The starting design is an antibody Fv modelled against the osmotically-inducible protein OsmY from Paraburkholderia, sitting on a patch of strands and loops rich in arginine. Every structure here is predicted, and every verdict on binding is computed from those structures rather than measured.

Target sequence: MPTDASAQSQSIAASPARNRPDSELVRDVRRALARTPNLHSTAIHVQARRGVVTLTGWVPQRAQVQRAGSVARSVRGVRQVINHLNVRTRGASGH

Starting design: VH: EVQLVESGGGLVQPGGSLRLSCAASGFTFSSYDMNWVRQAPGKGLEWVSWIANKERRTYYADSVKGRFTISRDNAKNSLSLQMNSLRDEDTAVYYCAREVLTSPTFYMDVWGQGTTVTVSS VL: DIQMTQSPSSVSASVGDRVTITCRASQGIINFLAWYQQKPGKAPKFLIYAASKLHSGVPSRFSGSGSGTDFTLTISSLQPEDFATYYCLQNFPSDDTFGGGTKVEIK

In silico complex, binder last:
């Protein structure tokens, strides 16, 4: 998918200017995660490198690991998602 | 056999320009991100630039932004580095390197032998 | 930007010695650290990824450890072919950054 024109921080010119900054990808992924129903996103850390997004931290249920990965992958400009989320519940995990 | 071969190095005066090339063979070039890494005489390795397998996305070290342009031609299996406004500190051996993602990390698994750029009055 | 501080800058050692090289990142990089070996006049050779996983064909005397900010490469029994310069590379949140290198020399 080509980058949206509203992502004005990126440059496509023949100059050495960068495309979309990774900071914009992080912001958009965090927003998408926060808007997702049935996803506890407050303990998810999002980082990006050259269009590849890494998710770390934890969610309370196994299904939310996959949900977060799918949501992150759906964000425009994300090339790939590295999903390192753990499943954790407060004081009770015995897995 | 996977190979990367750099060319185009030489002697150039400060303020001059030079274009480096890297010829790839033995693998599907268009599937891999590529890097330039340089090494000044007697010094350590310094990452210079990166380009995605699709050439829309590029990144540069601060020391070369605005002066160097990385590009690739996937039909010709070639990577290029256009270097303008060259300075004495750009003197180095320049390597091209293939980047792979093996979850969870990235690494440069195949390197060329390098081409030498000397910027001297 | 992340700074990588590699130490020592050089070490003199004998064949059979245990050699330890460290890299410290200025902020957390989880385990996104690689180690490279370079002999004079040659391109770097990839050794270790994800801080601790050996690349195929790397002798088992090499090992890596650490996470977060502090990382170590260990050669358990130095061999003649191990005299070289070693670099760490971080590649997690932004531009790639090599450490300054550690030259392992014959004592």
């Amino acid at each position: 998918m080509p980058t949206d024109a509203s992502a004005q921080s990126q440059s496509i010119a023949a100059s050495p200017a960068r495309n979309r900054p990774d900071s914009e990808l992080v912001r958009d992924v965090r927003r998408a995660l926060a808007r997702t129903p049935n996803l506890h996103s407050t303990a998810i850390h999002v980082q990006a490198r050259r269009g590849v997004v890494t998710l770390t931290g934890w969610v309370p249920q196994r299904a939310q690991v996959q949900r977060a990965g799918s949501v992150a992958r759906s964000v425009r400009g994300v090339r790939q998602v590295i999903n390192h989320l753990n499943v954790r519940t407060r004081g009770a995990s015995g897995h | 056999e996977v190979q990367l071969v750099e060319s185009g190095g030489g002697l150039v005066q400060p303020g001059g320009s030079l274009r480096l090339s890297c010829a790839a063979s033995g693998f599907t070039f268009s599937s891999y991100d590529m890097n330039w890494v340089r090494q000044a005489p007697g010094k350590g390795l310094e990452w210079v630039s990166w380009i995605a397998n699709k050439e829309r996305r590029t990144y540069y070290a601060d020391s070369v932004k605005g002066r160097f342009t990385i590009s690739r031609d996937n039909a010709k299996n070639s990577l290029s580095l256009q270097m303008n406004s060259l300075r004495d500190e750009d003197t180095a051996v320049y390597y091209c390197a293939r980047e792979v993602l093996t979850s969870p990390t990235f690494y440069m698994d195949v390197w060329g032998q390098g081409t030498t750029v000397t910027v001297s009055s | 930007d992340i700074q990588m501080t590699q130490s020592p800058s050089s070490v003199s050692a004998s064949v059979g010695d245990r050699v330890t090289i460290t890299c410290r990142a200025s902020q957390g990089i989880i385990n996104f650290l690689a180690w490279y070996q370079q002999k004079p006049g040659k391109a770097p050779k990839f050794l270790i990824y994800a801080a601790s996983k050996l690349h195929s064909g790397v002798p088992s005397r090499f090992s890596g450890s650490g996470s977060g900010t502090d990382f170590t490469l260990t050669i358990s029994s130095l061999q003649p072919e191990d005299f070289a310069t070693y670099y760490c590379l971080q590649n997690f949140p932004s531009d790639d950054t090599f450490g300054g290198g550690t030259k392992v020399e014959i004592k």

HC and LC denote the binder's heavy and light chains, and numbering runs sequentially along each chain.

Target R49 and R50 lie at the centre of the interface, where HC E99 and LC D96 each form salt bridges with both. HC W47, W50 and Y59 surround target R50, and HC Y59 also hydrogen-bonds to target D22. HC F106 covers target R49, V52 and I82. To one side, HC D33 pairs with target R79.

Is HC R57Y predicted to improve binding to the target?

Prediction: No, it makes binding worse. In CDR-H2, HC R57 rests against target N19, close to the like charge of target R79. Tyrosine would remove that repulsion, but the mutant has no reliable pose, which suggests that the arginine contributes more here than it costs.

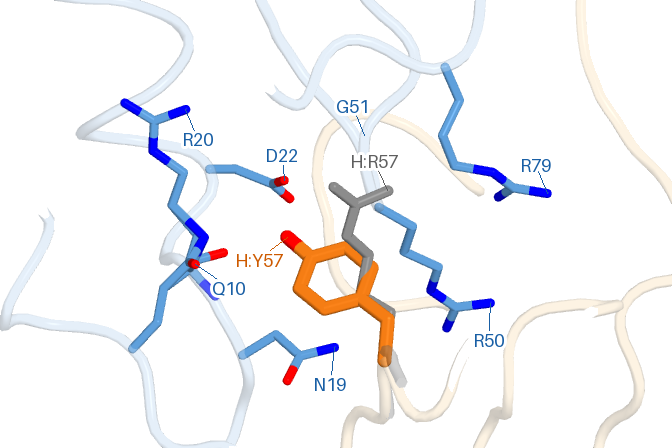
HC R57Y is overlaid on the earlier pose near target N19, R50 and R79, with the old side chain gray, the new one orange and target residues blue. Here and below, any dashes link polar atoms that lie close in one sampled model; the text goes by what most predictions agree on, which may be fewer bonds.

May I ask whether HC R57L/V100T is bad news for modelled binding?

Prediction: Yes, it's bad news. Leucine puts a shorter, nonpolar side chain where HC R57 meets target N19, while HC V100 in CDR-H3 has no consistent target contact to lose. The mutant cannot be placed with confidence, and the effects of the two substitutions cannot be separated.

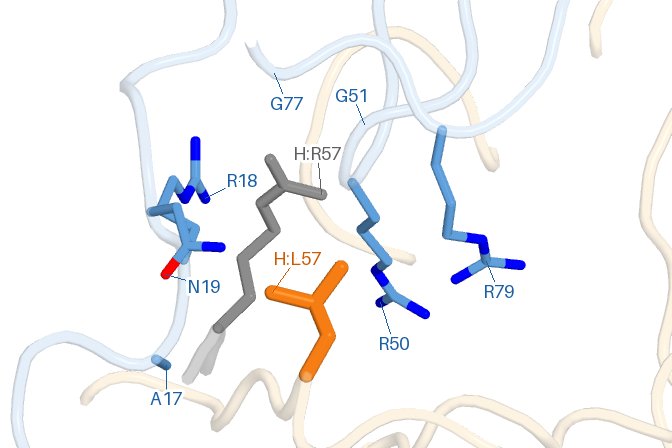
HC R57L is shown with target R18, N19, R50 and R79.

Should HC R57Q be considered a predicted gain-of-binding mutant?

Prediction: No, it loses binding. Glutamine keeps polarity and some of arginine's reach without the charge, yet the pose is again uncertain. Removing the positive charge beside target R79 is evidently not enough to help the starting design.

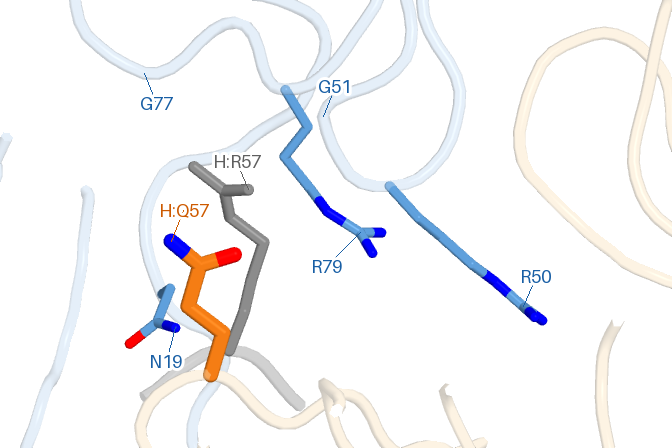
HC R57Q is overlaid on the earlier pose near target N19, G77 and R79.

Does HC F106D compromise computed binding relative to the running best, still the starting design?

Prediction: Yes, it compromises it. The ring of HC F106 in CDR-H3 lies across target R49, V52 and I82, and with aspartate no dependable pose emerges. An acid could in principle pair with the arginine, but it is probably a poor cover for the two hydrophobic residues.

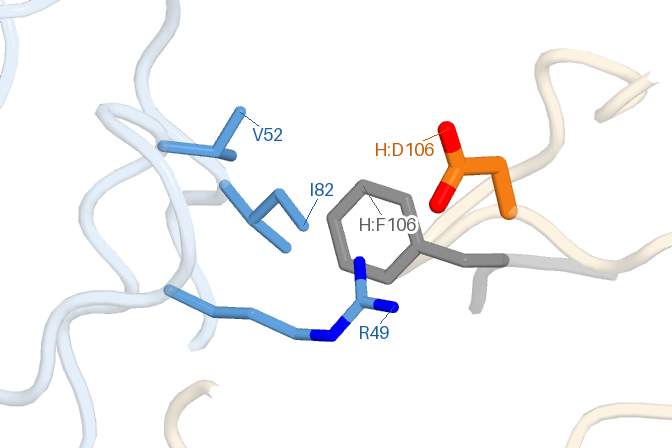
HC F106D is overlaid on the earlier pose beside target R49, V52 and I82.

Is LC N91L expected to improve binding to the target?

Prediction: Yes, it improves binding. LC N91 in CDR-L3 hydrogen-bonds to target R49 through its backbone. Leucine keeps that bond and adds packing against the same arginine, whose aliphatic stretch plausibly suits a nonpolar neighbour. The pose shifts, bringing HC L101 against target V52 and taking LC F92 off target T54. This mutant becomes the running best.

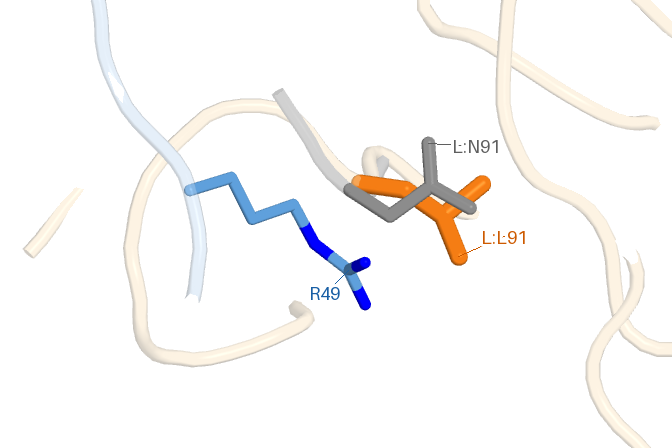
LC N91L is shown beside target R49.

Would LC P93S be bad news for predicted binding?

Prediction: No, it's very good news, a large improvement. LC P93 in CDR-L3 only grazes target R49, whereas serine makes a backbone hydrogen bond to it. HC N35 also gains a hydrogen bond to target R50, and LC S94 gains one to that residue's backbone, although HC L101 leaves target V52. Proline restricts the main chain and lacks an amide hydrogen, so replacing it likely frees the loop to fit the arginine pair. The substitution joins LC N91L in the running best.

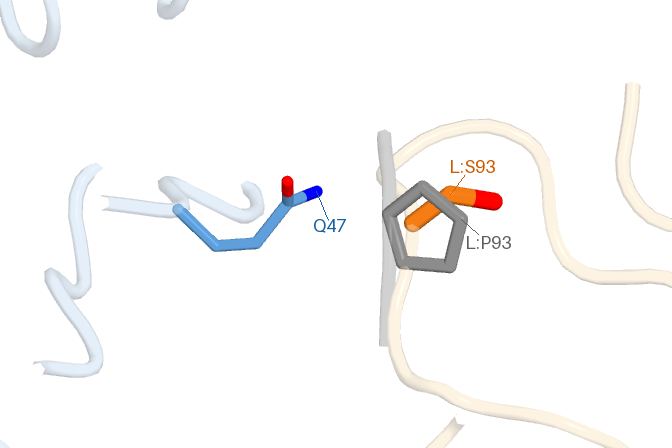
LC P93S is shown near target Q47, with the old binder overlaid on the new pose.

Should HC N35E/R57W count as a gain-of-binding mutant in the model?

Prediction: No, binding is neutral. In CDR-H1, HC E35 replaces a hydrogen bond to target R50 with salt bridges to target R49 and R50. HC R57, which by now hydrogen-bonds to the backbone of target R50 and G77, gives way to a tryptophan lying against target R18, G77 and R79. The pose shifts and several CDR-H3 contacts rearrange. Gains and losses may cancel, and neither substitution is kept.

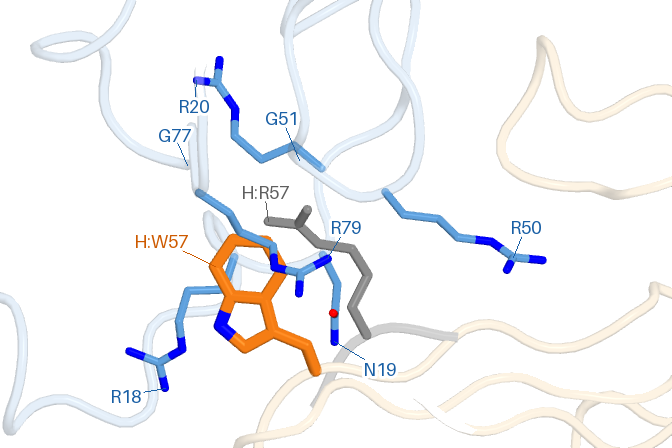
HC R57W is shown with target R18, R50, G77 and R79.

Does HC Y59S/E99Y compromise predicted binding relative to the running best?

Prediction: Yes, it compromises it. Serine at HC 59 in CDR-H2 loses the hydrogen bond to target D22 and scarcely reaches target R50. Tyrosine at HC 99 in CDR-H3 offers a hydrogen bond to target R49 in place of salt bridges to both central arginines. As the pose shifts, HC N35 and W47 also let go of target R50. Either substitution could be responsible, since both take partners away from that arginine.

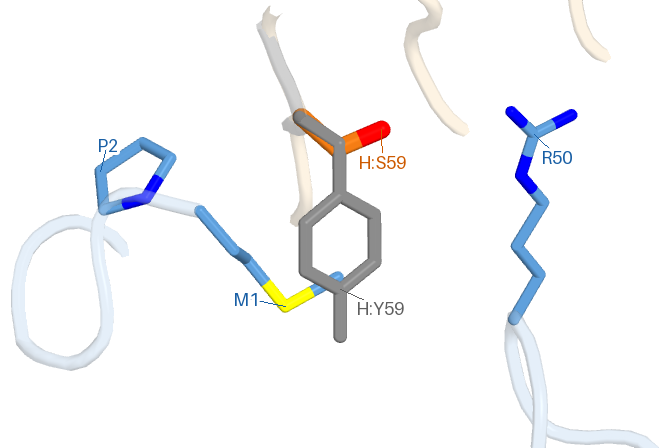
HC Y59S is shown with target M1, P2 and R50, with the old binder overlaid on the new pose.

Does HC Y59K/LC D96Y improve modelled binding to the target?

Prediction: No, it makes binding far worse. The mutant gives up the tyrosine that meets target D22 and R50, along with the CDR-L3 aspartate that bridges target R49 and R50, and it has no trustworthy pose. Removing an acid while adding a lysine probably leaves this pocket too positive for the arginines.

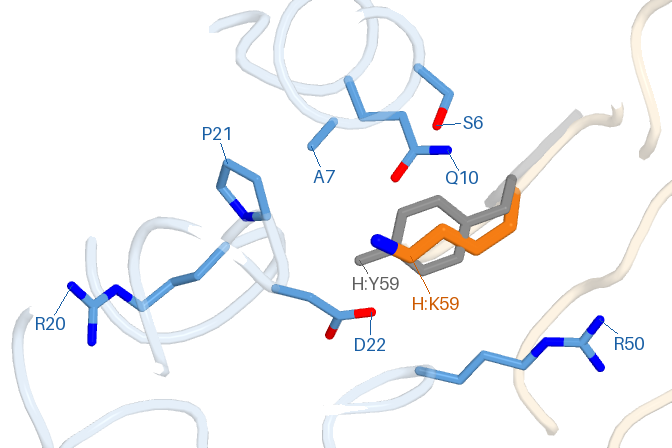
HC Y59K is overlaid on the earlier pose near target R20, D22 and R50.

May I ask whether HC R56Q/P104K is bad news for computed binding?

Prediction: No, it's good news. HC R56 in CDR-H2 only brushes target N19, while glutamine settles against target R18. In CDR-H3, HC P104 makes slight contact with target I82 and H84, while lysine forms a backbone hydrogen bond to the histidine. HC T102 gains a backbone hydrogen bond to target Q80, and HC L101 returns to target V52. HC R57 now bonds to the backbone of target R20 and no longer crowds target R79.

Less positive charge near target R18 and a freer CDR-H3 backbone are both plausible reasons, but neither substitution is tested alone. Both enter the running best.

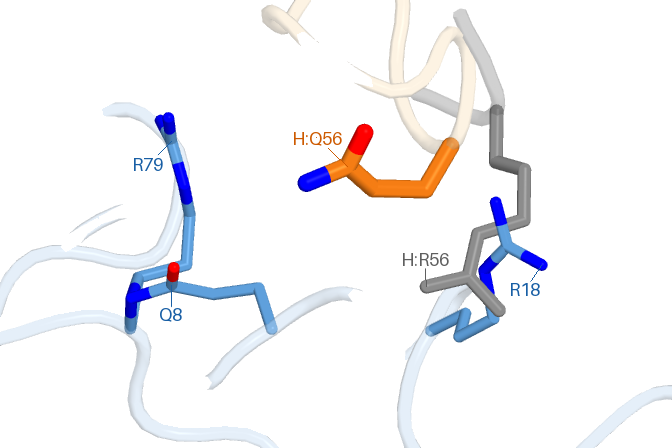
HC R56Q is shown with target Q8, R18 and R79, with the old binder overlaid on the new pose.

Should HC R57N/K104I be considered a predicted gain-of-binding mutant?

Prediction: No, binding is neutral. HC R57 has a hydrogen bond to the backbone of target R20, a salt bridge with target D22 and contact with target R50, whereas asparagine simply rests on target N19. Isoleucine at HC 104 loses the backbone bond to target H84, and LC F32 leaves that histidine too. The contacts do not explain why these losses cost so little. The running best stands.

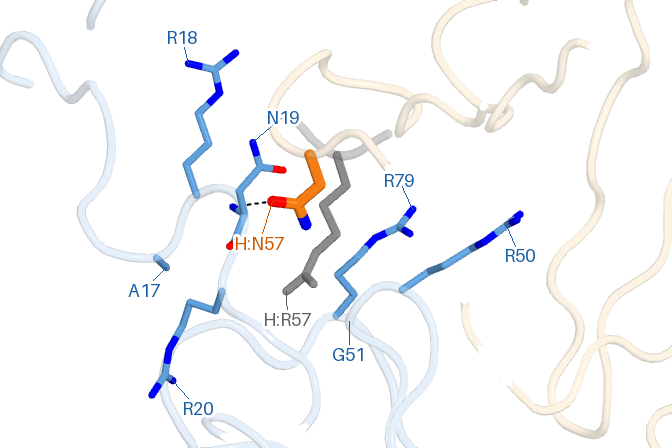
HC R57N is shown with target N19, R20, R50 and R79.

Is HC T105R expected to compromise binding relative to the running best?

Prediction: Yes, it compromises it. Both threonine and arginine at this CDR-H3 position merely skim target I82. The changes appear nearby: HC T102 and K104 lose their backbone bonds to target Q80 and H84, respectively, and LC F32 parts from target H84. The bulky, charged side chain may disturb the loop, although the previous mutant loses the same histidine contacts without a net penalty.

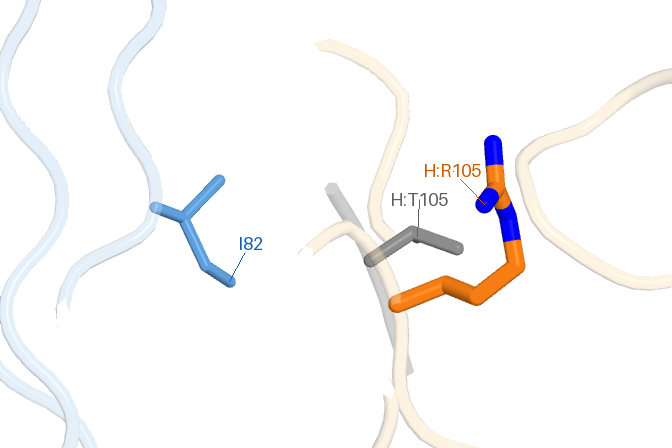
HC T105R is shown beside target I82.

Does HC Y32I/D33F improve predicted binding to the target?

Prediction: No, it makes binding worse. Neither residue at HC 32 in CDR-H1 contacts the target consistently. At HC 33, phenylalanine lies against target R79 but cannot replace aspartate's salt bridge, and HC N35 loses its hydrogen bond to target R50. The missing charge pair is the likeliest cause, though an indirect effect of HC Y32I remains possible.

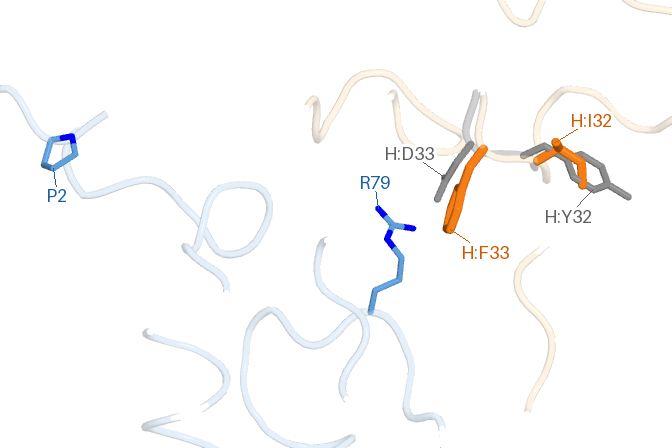
HC Y32I/D33F is shown with target P2 and R79.

Would HC K104Q be bad news for modelled binding?

Prediction: No, it's neither good nor bad. Glutamine keeps the hydrogen bond to target H84, as might be expected of a bond made by the binder's main chain. Lysine's charge therefore seems unnecessary here. With nothing gained, the running best retains HC K104.

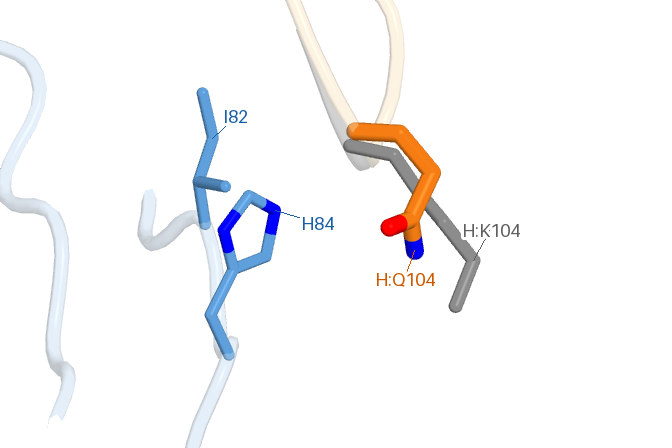
HC K104Q is shown with target I82 and H84.

Should HC Y59D/LC D96I count as a computed gain-of-binding mutant?

Prediction: No, it loses binding. Aspartate at HC 59 keeps none of tyrosine's contacts with target D22 and R50. Isoleucine at LC 96 trades salt bridges to target R49 and R50 for a glancing contact with the former. HC W47 also comes off target R50, and LC L91 no longer packs against target R49. The binder's net charge is unchanged, which suggests that the placement of an acid matters.

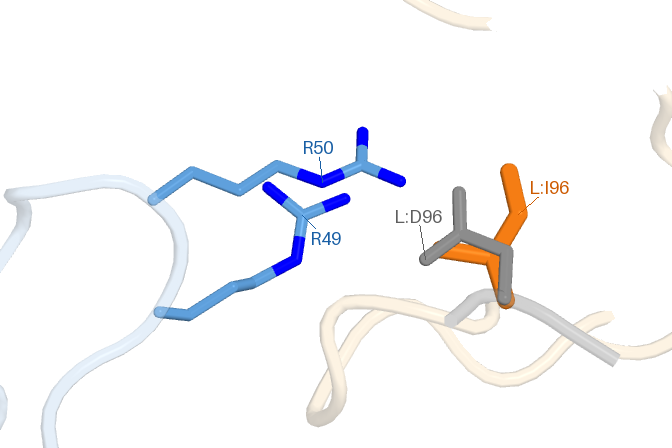
LC D96I is shown with target R49 and R50.

Does HC S103I compromise modelled binding relative to the running best?

Prediction: No, it matches it. Serine and isoleucine at this CDR-H3 position both sit at the edge of contact with target Q80 through N83, so the extra hydrophobic bulk apparently finds little to cover. HC Q56 loses its contact with target R18 at no evident cost. The substitution is not carried forward.

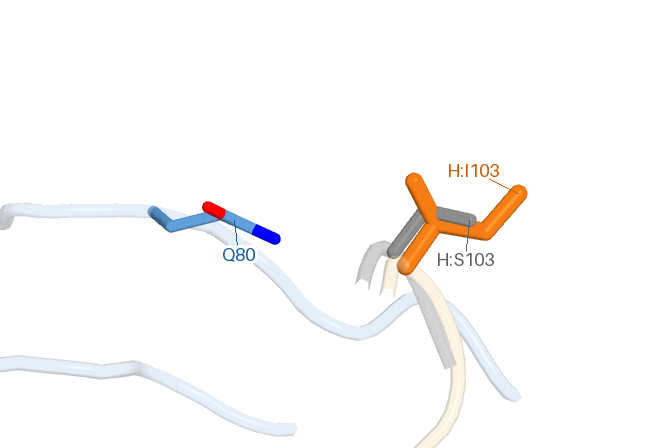
HC S103I is shown beside target Q80.

Is HC A52Q predicted to improve binding to the target?

Prediction: No, it's roughly neutral. HC A52 in CDR-H2 hardly reaches target R79, and the longer glutamine lies against it. The added contact brings no hydrogen bond or charge pair, which may be why it changes little. The running best keeps alanine.

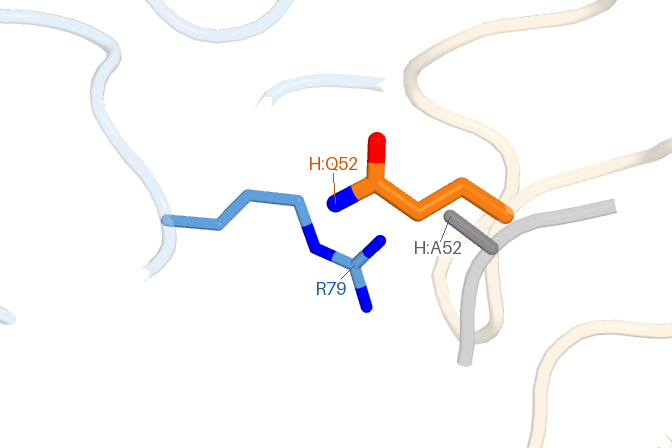
HC A52Q is shown beside target R79.

The best design overall carries HC R56Q/P104K and LC N91L/P93S. It has a confidently modelled interface and is predicted to bind far better than the starting design.

Final design: VH: EVQLVESGGGLVQPGGSLRLSCAASGFTFSSYDMNWVRQAPGKGLEWVSWIANKEQRTYYADSVKGRFTISRDNAKNSLSLQMNSLRDEDTAVYYCAREVLTSKTFYMDVWGQGTTVTVSS VL: DIQMTQSPSSVSASVGDRVTITCRASQGIINFLAWYQQKPGKAPKFLIYAASKLHSGVPSRFSGSGSGTDFTLTISSLQPEDFATYYCLQLFSSDDTFGGGTKVEIK

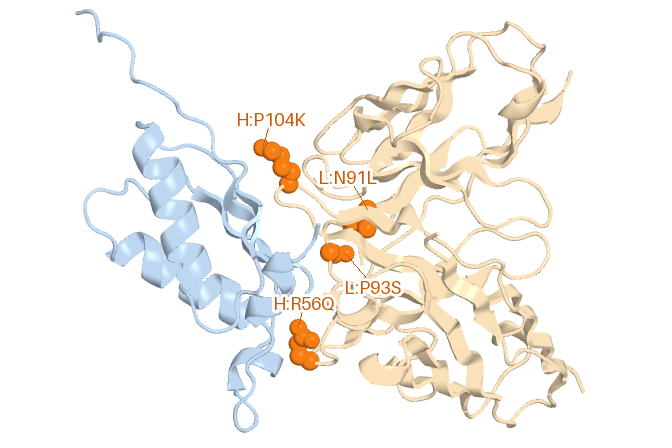
The whole final complex is shown with the target pale blue, the binder pale orange and the side chains that differ from the start as orange spheres.

Against this target, the predictions favor an acidic, aromatic-lined pocket for target R49 and R50. That means carboxylates at HC 99 and LC 96, the rings of HC W47, W50 and Y59 around target R50, and HC F106 spanning target R49, V52 and I82. An acid at HC 33 serves target R79. The support for these acids and for HC Y59 comes from their contacts and from double mutants, so their individual shares are uncertain.

Around that core, the predictions favor a nonpolar leucine at LC 91 and loops whose backbones can hydrogen-bond to the target. Serine is much preferred to proline at LC 93, and lysine or glutamine serves at HC 104 alongside glutamine at HC 56. Arginine is the safest choice at HC 57: mutants replacing it fare worse in the starting design, although later paired replacements are tolerated. The larger side chains tried at HC 52 and 103 bring no clear gain. The predictions argue against exchanging the interface acids for aromatic or hydrophobic residues, replacing the rings at HC 59 and 106 with small or charged side chains, and placing arginine at HC 105.